# Designing a minibinder for an Actinomycetes DNA-entry nuclease

The target is a DNA-entry nuclease from an Actinomycetes bacterium, or possibly one domain of it.

Target sequence: MGLSKTRYPAVRRHWEAAIANGWPRVLTVHRAGAERRRSMLLAGMPTRPGMDRDEYPMAMARTSVKADVAYVDSGQNRGAGSVQGIKLRRYCSGQRFKIVWY

Starting minibinder: GRLLVRMRISASDVPKIRNSLKRDVEELLGVPAKVRIEKRGERAVVDVELPLKELMRRYDEETLKNIGDVVADLVDGKGVNVEMSARFL

Structure prediction before any mutation:
């Protein structure tokens, strides 16, 4: 799944740092319970103006509540999230993908 | 209503998108698209018009706000640098 490195550099910085720290590069779609996993992970973490609490792996692509979390520019995070949501629509739970920056 | 996504690219990049952009946008978004490309010297303006009612049936409000980014990302993935703006018509 491709994402622009020039449009979403803060997202790229977060995710590549997470991968370098041991989080998986190849992900598996797991939609059941995704909103709950995000809610549980982010509970007790404050929001910040202009920033979103970004997760890697994203909640719909992990089975665990645990993920790497960073504060990322909201505009970039929401743009990248919309691209991901649309590009991953055709994937069923159990299918594998990875992020490719272009 | 319509959503207009306007992109400014190098005229030399037009061949990278001319024959595939409409199809690729329609396949990605699941709605019909009208694509118009106008060369202006070394630059080109690319307009993608999308039906707002059909987009609203498919996508929530947050995603609708970012459809311009999605279209620009598709073009960027073809090796084209893009300056994008979007407006509702």
């Amino acid at each position: 799944m491709g994402l622009s490195k020039t449009r979403y550099p803060a997202v790229r910085r977060h995710w590549e740092a997470a991968i370098a720290n041991g989080w998986p590069r190849v992900l598996t779609v797991h939609r059941a319970g995704a909103e709950r996993r995000r809610s549980m992970l982010l509970a007790g973490m404050p929001t910040r103006p202009g920033m979103d609490r970004d997760e890697y792996p994203m909640a719909m692509a992990r089975t665990s509540v645990k993920a790497d979390v960073a504060y990322v520019d909201s505009g970039q995070n929401r743009g990248a999230g919309s691209v991901q949501g649309i590009k991953l629509r055709r994937y069923c739970s159990g299918q594998r993908f990875k992020i490719v920056w272009y | 209503g319509r959503l207009l996504v306007r992109m400014r690219i190098s005229a030399s990049d037009v061949p990278k998108i001319r024959n595939s952009l409409k199809r690729d946008v329609e396949e990605l978004l699941g709605v019909p698209a009208k694509v118009r490309i106008e060369k202006r010297g070394e630059r080109a303006v690319v307009d993608v018009e999308l039906p707002l009612k059909e987009l609203m049936r498919r996508y929530d409000e947050e995603t609708l706000k970012n459809i311009g980014d999605v279209v620009a990302d598709l073009v960027d993935g073809k090796g084209v640098n893009v300056e994008m703006s979007a407006r509702f018509l």

Every structure and outcome here is a computer prediction, and none comes from a binding measurement.

1. The replacement D76E, in helix 4 of the binder, leaves predicted binding about the same. The aspartate hydrogen-bonds to the target's S4 and T6 and rests against S4 and Y102. Glutamate, one carbon longer, keeps the S4 contacts but trades T6 and Y102 for packing against R7. The exchange seems to be an even one, and the starting design remains the parent.

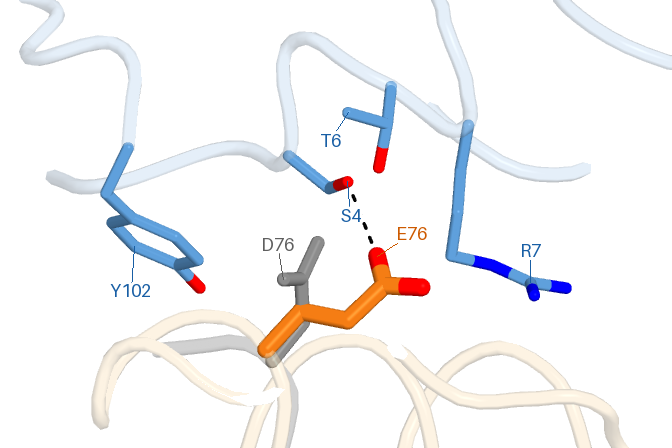
D76E with the old side chain in gray, the new one in orange, and target residues S4, T6, R7 and Y102 in blue. These views use one predicted model apiece and draw its polar contacts as dashes; the text counts only contacts that most of the models share.

2. D73E, also in helix 4, is predicted to impair binding severely. The parent's aspartate lies against the target's V83 and Y102 and hydrogen-bonds to Y102. With glutamate, the binder has no reliable placement on the target. The charge is unchanged, which suggests that this spot depends on side-chain length too.

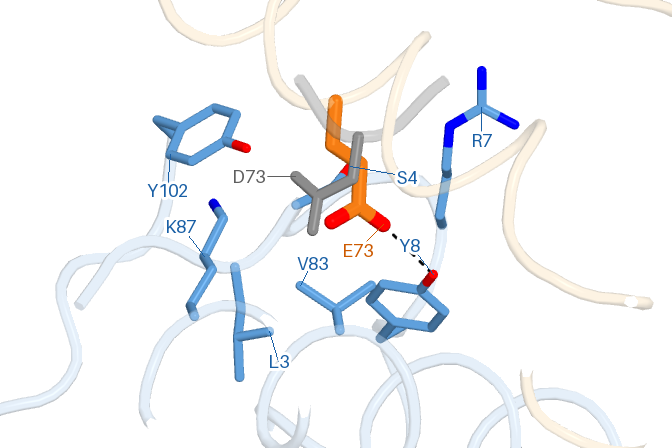
D73E among target residues including V83, K87 and Y102.

3. M84A, in the binder's strand 4, comes out level with the parent by the score. The methionine only grazes the target's R7, and alanine makes no lasting contact. That light touch appears to contribute little, and the parent stays.

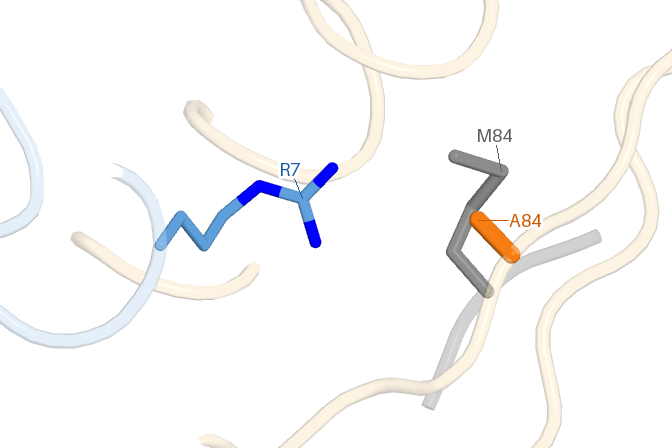
M84A beside the target's R7.

4. The charge reversal D76K is predicted to impair binding. In place of the aspartate's hydrogen bonds to the target's S4 and T6, it brings a positive charge into the neighborhood of R7, and the complex becomes uncertain. Since glutamate is tolerated here, the position probably favors an acid.

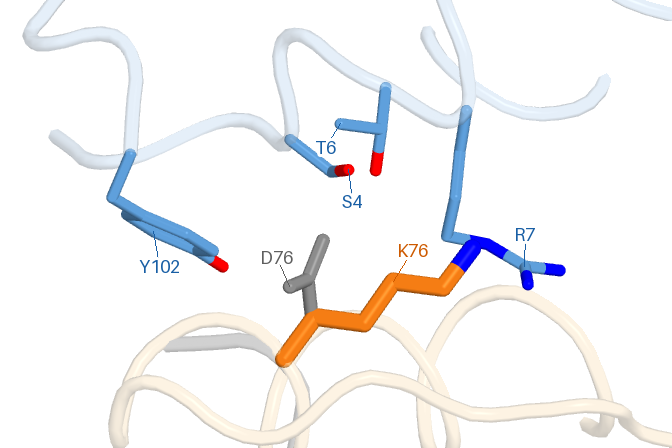
D76K overlaid on the parent's pose, with target residues S4, T6, R7 and Y102.

5. With D69A, in helix 4, predicted binding hardly moves. The aspartate's salt bridge to the target's R7 disappears, and alanine just brushes R7 and Y8. However, the binder's D76 now pairs with R7, which may make up for the loss. The alanine is not kept.

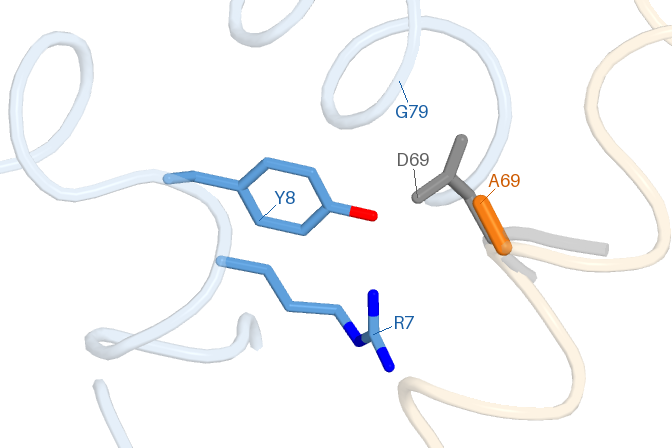
D69A with target residues R7, Y8 and G79.

6. G77P, in the loop after helix 4, is predicted to improve binding. Glycine scarcely reaches the target's Y102, whereas the proline ring packs against it. Proline also restricts the backbone, so it may steady the loop.

Nearby contacts shift as well. The binder's D69 gains packing and a hydrogen bond with the target's Y8, D76 trades its hydrogen bond to S4 for a salt bridge to R7, and D73 stops packing against Y102. This candidate becomes the parent.

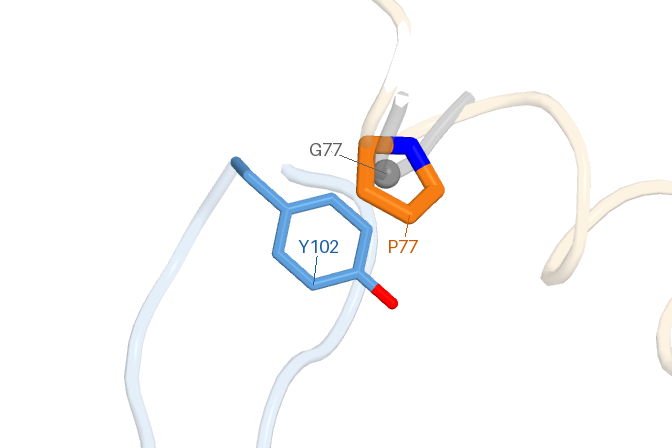
G77P next to the target's Y102.

7. By the score, D73G is far inferior to the new parent. Here the aspartate touches the target's V83, forms a salt bridge with K87 and hydrogen-bonds to Y102. Glycine has no side chain to do these jobs and tends to loosen a helix. Either could explain why the model cannot settle on a complex.

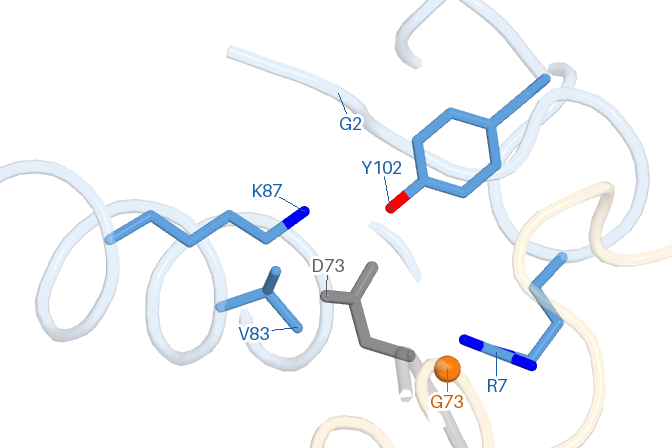
D73G overlaid on the parent's pose, with target residues including V83, K87 and Y102.

8. A large loss of binding is predicted for N66I, in helix 4. The asparagine nestles against the target's R78, G79 and S82, hydrogen-bonding to S82 and to the backbone of R78. Isoleucine is branched and nonpolar and can make neither bond, and no dependable binding arrangement emerges. This stretch of target helix seems to need a compact, polar partner.

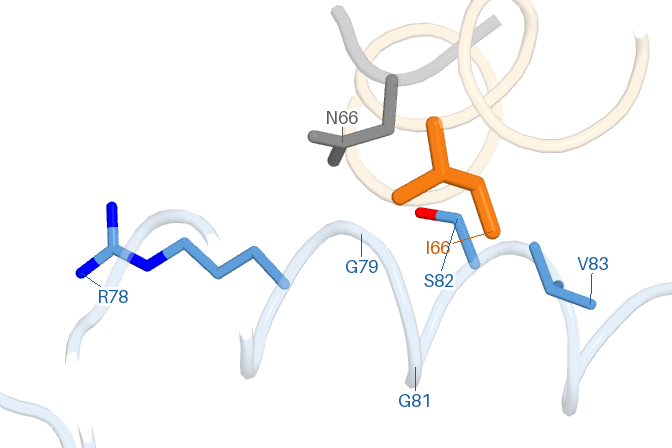
N66I overlaid on the parent's pose, with target residues including R78, G79 and S82.

9. D76E, now made alongside P77, is predicted to improve binding greatly. The parent's aspartate already has a salt bridge to the target's R7 and packs against Y102. Glutamate keeps both and adds packing against R7. Elsewhere, the binder's L29 meets the target's I86 and D73 regains its packing on Y102, while N66 stops packing against R78 and D69 against Y8 and G79.

The same replacement makes no real difference in candidate 1, so its value depends on the proline beside it. Plausibly, P77 positions the end of the helix so that the longer acid can reach R7 while staying on Y102. This candidate, carrying G77P and D76E, is the new parent.

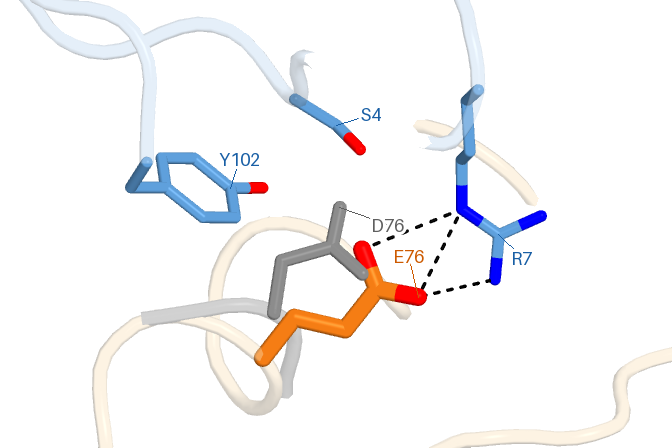
D76E in the proline-containing binder, with target residues S4, R7 and Y102.

10. G30D, in a binder loop, ties with the parent by the score. Glycine has no regular partner on the target, while aspartate forms salt bridges with R89 and R90. At the same time, the binder's Y59 loses its packing against R89. That loss may cancel the gain, or the new charge pairs may be worth little in competition with water. The parent keeps its glycine.

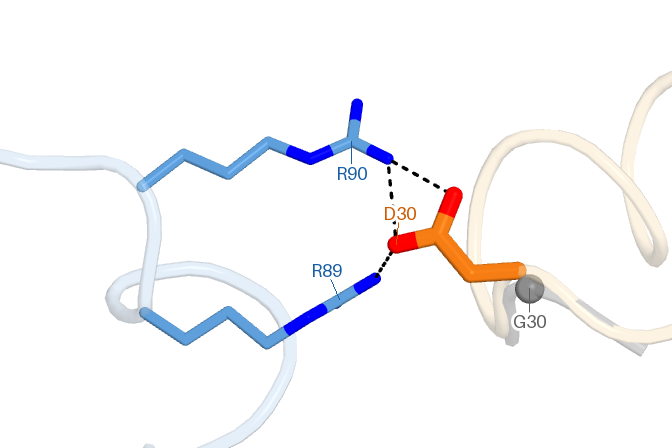
G30D with the target's R89 and R90.

11. M84E is predicted to impair binding sharply. Neither the methionine nor the glutamate stays in contact with the target, though the binder's Y59 again loses its packing against R89. That also happens in candidate 10 at no net cost, so the contacts offer little explanation. Alanine is tolerated here in the starting design, hinting that the trouble is the added charge.

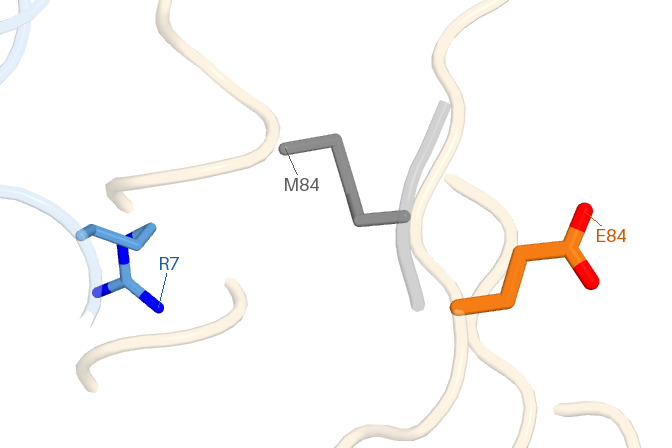
M84E with the target's R7.

12. The candidate carrying N66Y scores as far inferior to the parent. Tyrosine lies against the target's R78, G79 and S82, but the asparagine's hydrogen bond to S82 is gone. The binder's E62 also loses its packing with R78, and D73 with V83, as though the large ring disturbs how helix 4 sits. As with isoleucine, extra nonpolar bulk seems a poor substitute for that bond.

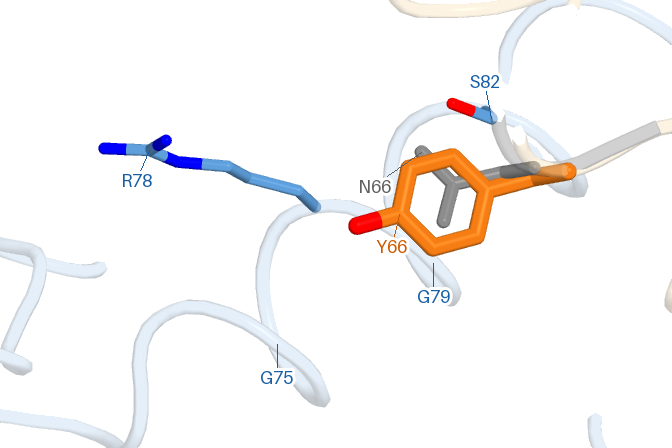
N66Y with target residues G75, R78, G79 and S82.

13. K53D, in the binder's helix 3, is predicted to impair binding heavily. Neither side chain has a lasting contact with the target, so the interface does not explain the result. Reversing the charge might disturb the binder's own structure.

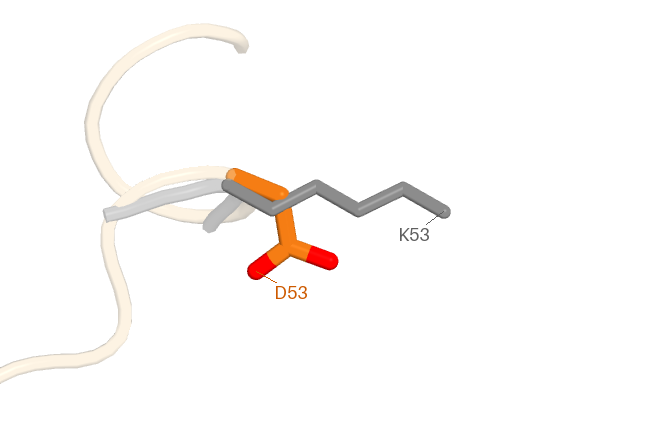
K53D, with no target residue near enough to show.

14. R2K, in the binder's strand 1, is far inferior by the score. The positive charge is preserved, and both arginine and lysine sit away from the target. The contacts give no reason for the drop.

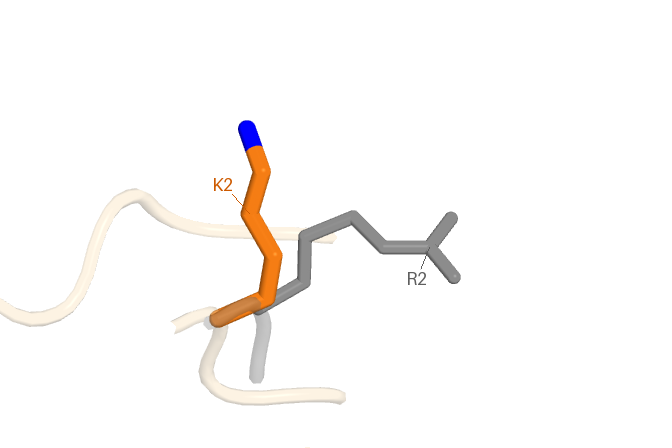
R2K, with no target residue within drawing range.

15. For Y59P, in the loop before helix 4, the prediction is much weaker binding. The tyrosine packs against the target's I86 and R89 and hydrogen-bonds to R89. Proline lacks both the reach and the hydroxyl, and the binder's placement becomes uncertain. Lost contacts, a constrained backbone or both could be responsible.

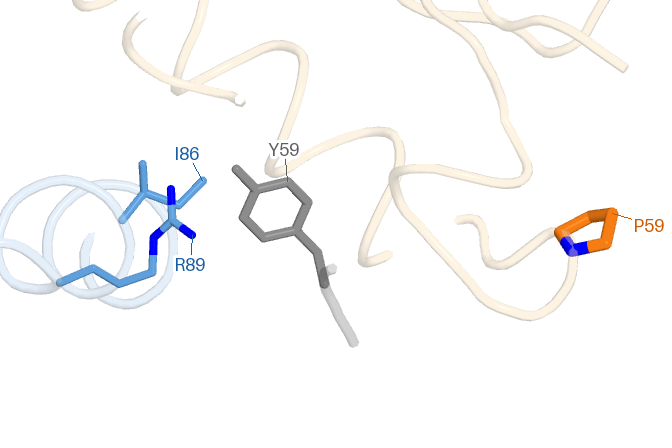
Y59P overlaid on the parent's pose, with the target's I86 and R89.

16. A72T, in helix 4, is predicted to impair binding substantially. Alanine only skims the target's R7, while threonine packs against it, so the added contact does not itself account for the outcome. Threonine branches close to the backbone and suits a helix less well than alanine. It may also crowd the arginine that the binder's E76 pairs with.

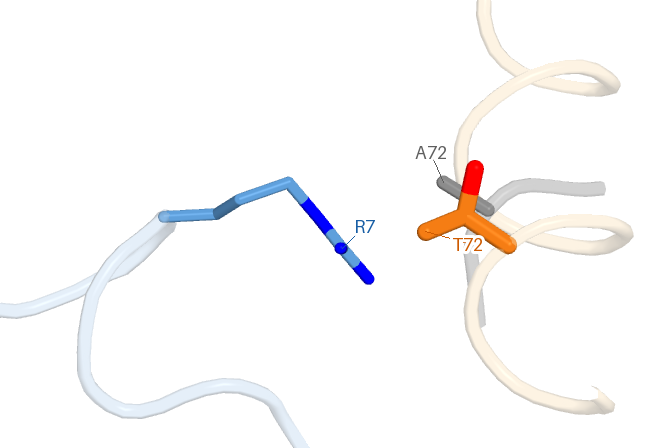
A72T beside the target's R7.

17. D73P falls far below the parent by the score. The aspartate packs against the target's V83, K87 and Y102, with a salt bridge to K87 and a hydrogen bond to Y102. Proline can make neither polar interaction and is likely to distort helix 4, and no trustworthy complex results. Together with glutamate and glycine, it suggests that this site needs aspartate's combination of charge and short reach.

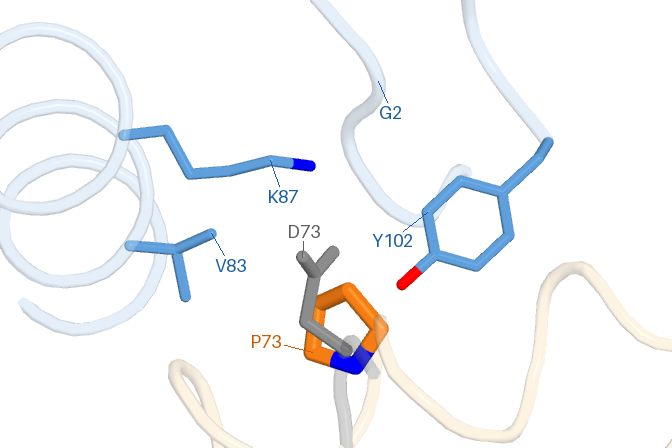
D73P overlaid on the parent's pose, with target residues G2, V83, K87 and Y102.

The best design overall is candidate 9, which carries G77P and D76E. It is predicted to bind far better than the starting design, and its interface is modelled with confidence.

Final minibinder: GRLLVRMRISASDVPKIRNSLKRDVEELLGVPAKVRIEKRGERAVVDVELPLKELMRRYDEETLKNIGDVVADLVEPKGVNVEMSARFL

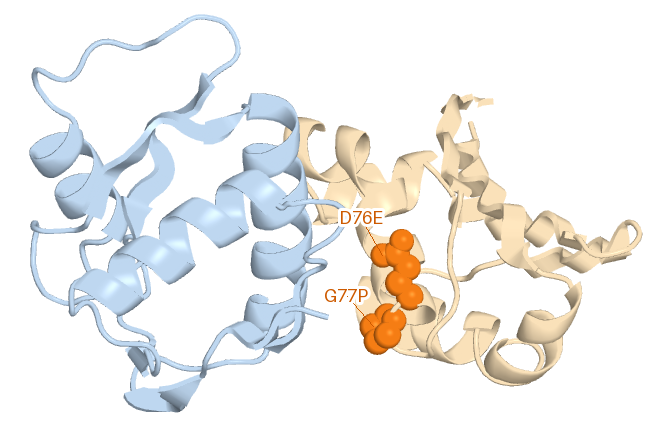
The final complex, with the target in pale blue, the binder in pale orange and the changed side chains, E76 and P77, as orange spheres.

So what does this target want from a binder? The predictions favor a helix, here helix 4, that lies along the target's helix from R78 to K87 and also reaches R7, Y8 and Y102. Its most sensitive interface positions, among those tested, are short and polar. The binder's N66 fits against G79 and hydrogen-bonds to S82, while D73 pairs with K87 and hydrogen-bonds to Y102. At the helix's end, the favored combination is proline at 77 against Y102 and glutamate at 76 against both R7 and Y102.

The target's I86 is covered by the binder's L28, L29, Y59, T63 and V70, which suggests a need for largely nonpolar surface there. Of these only Y59 is tested, and the predictions favor keeping the tyrosine, which also engages R89.

The predictions disfavor bulky or nonpolar side chains at binder position 66, glutamate, glycine or proline at 73, lysine at 76, threonine at 72 and proline at 59. They also favor leaving R2 and K53 alone and keeping an acid out of position 84, although none of these touches the target steadily. Extra contacts are not enough on their own, since new salt bridges from position 30 bring no predicted gain.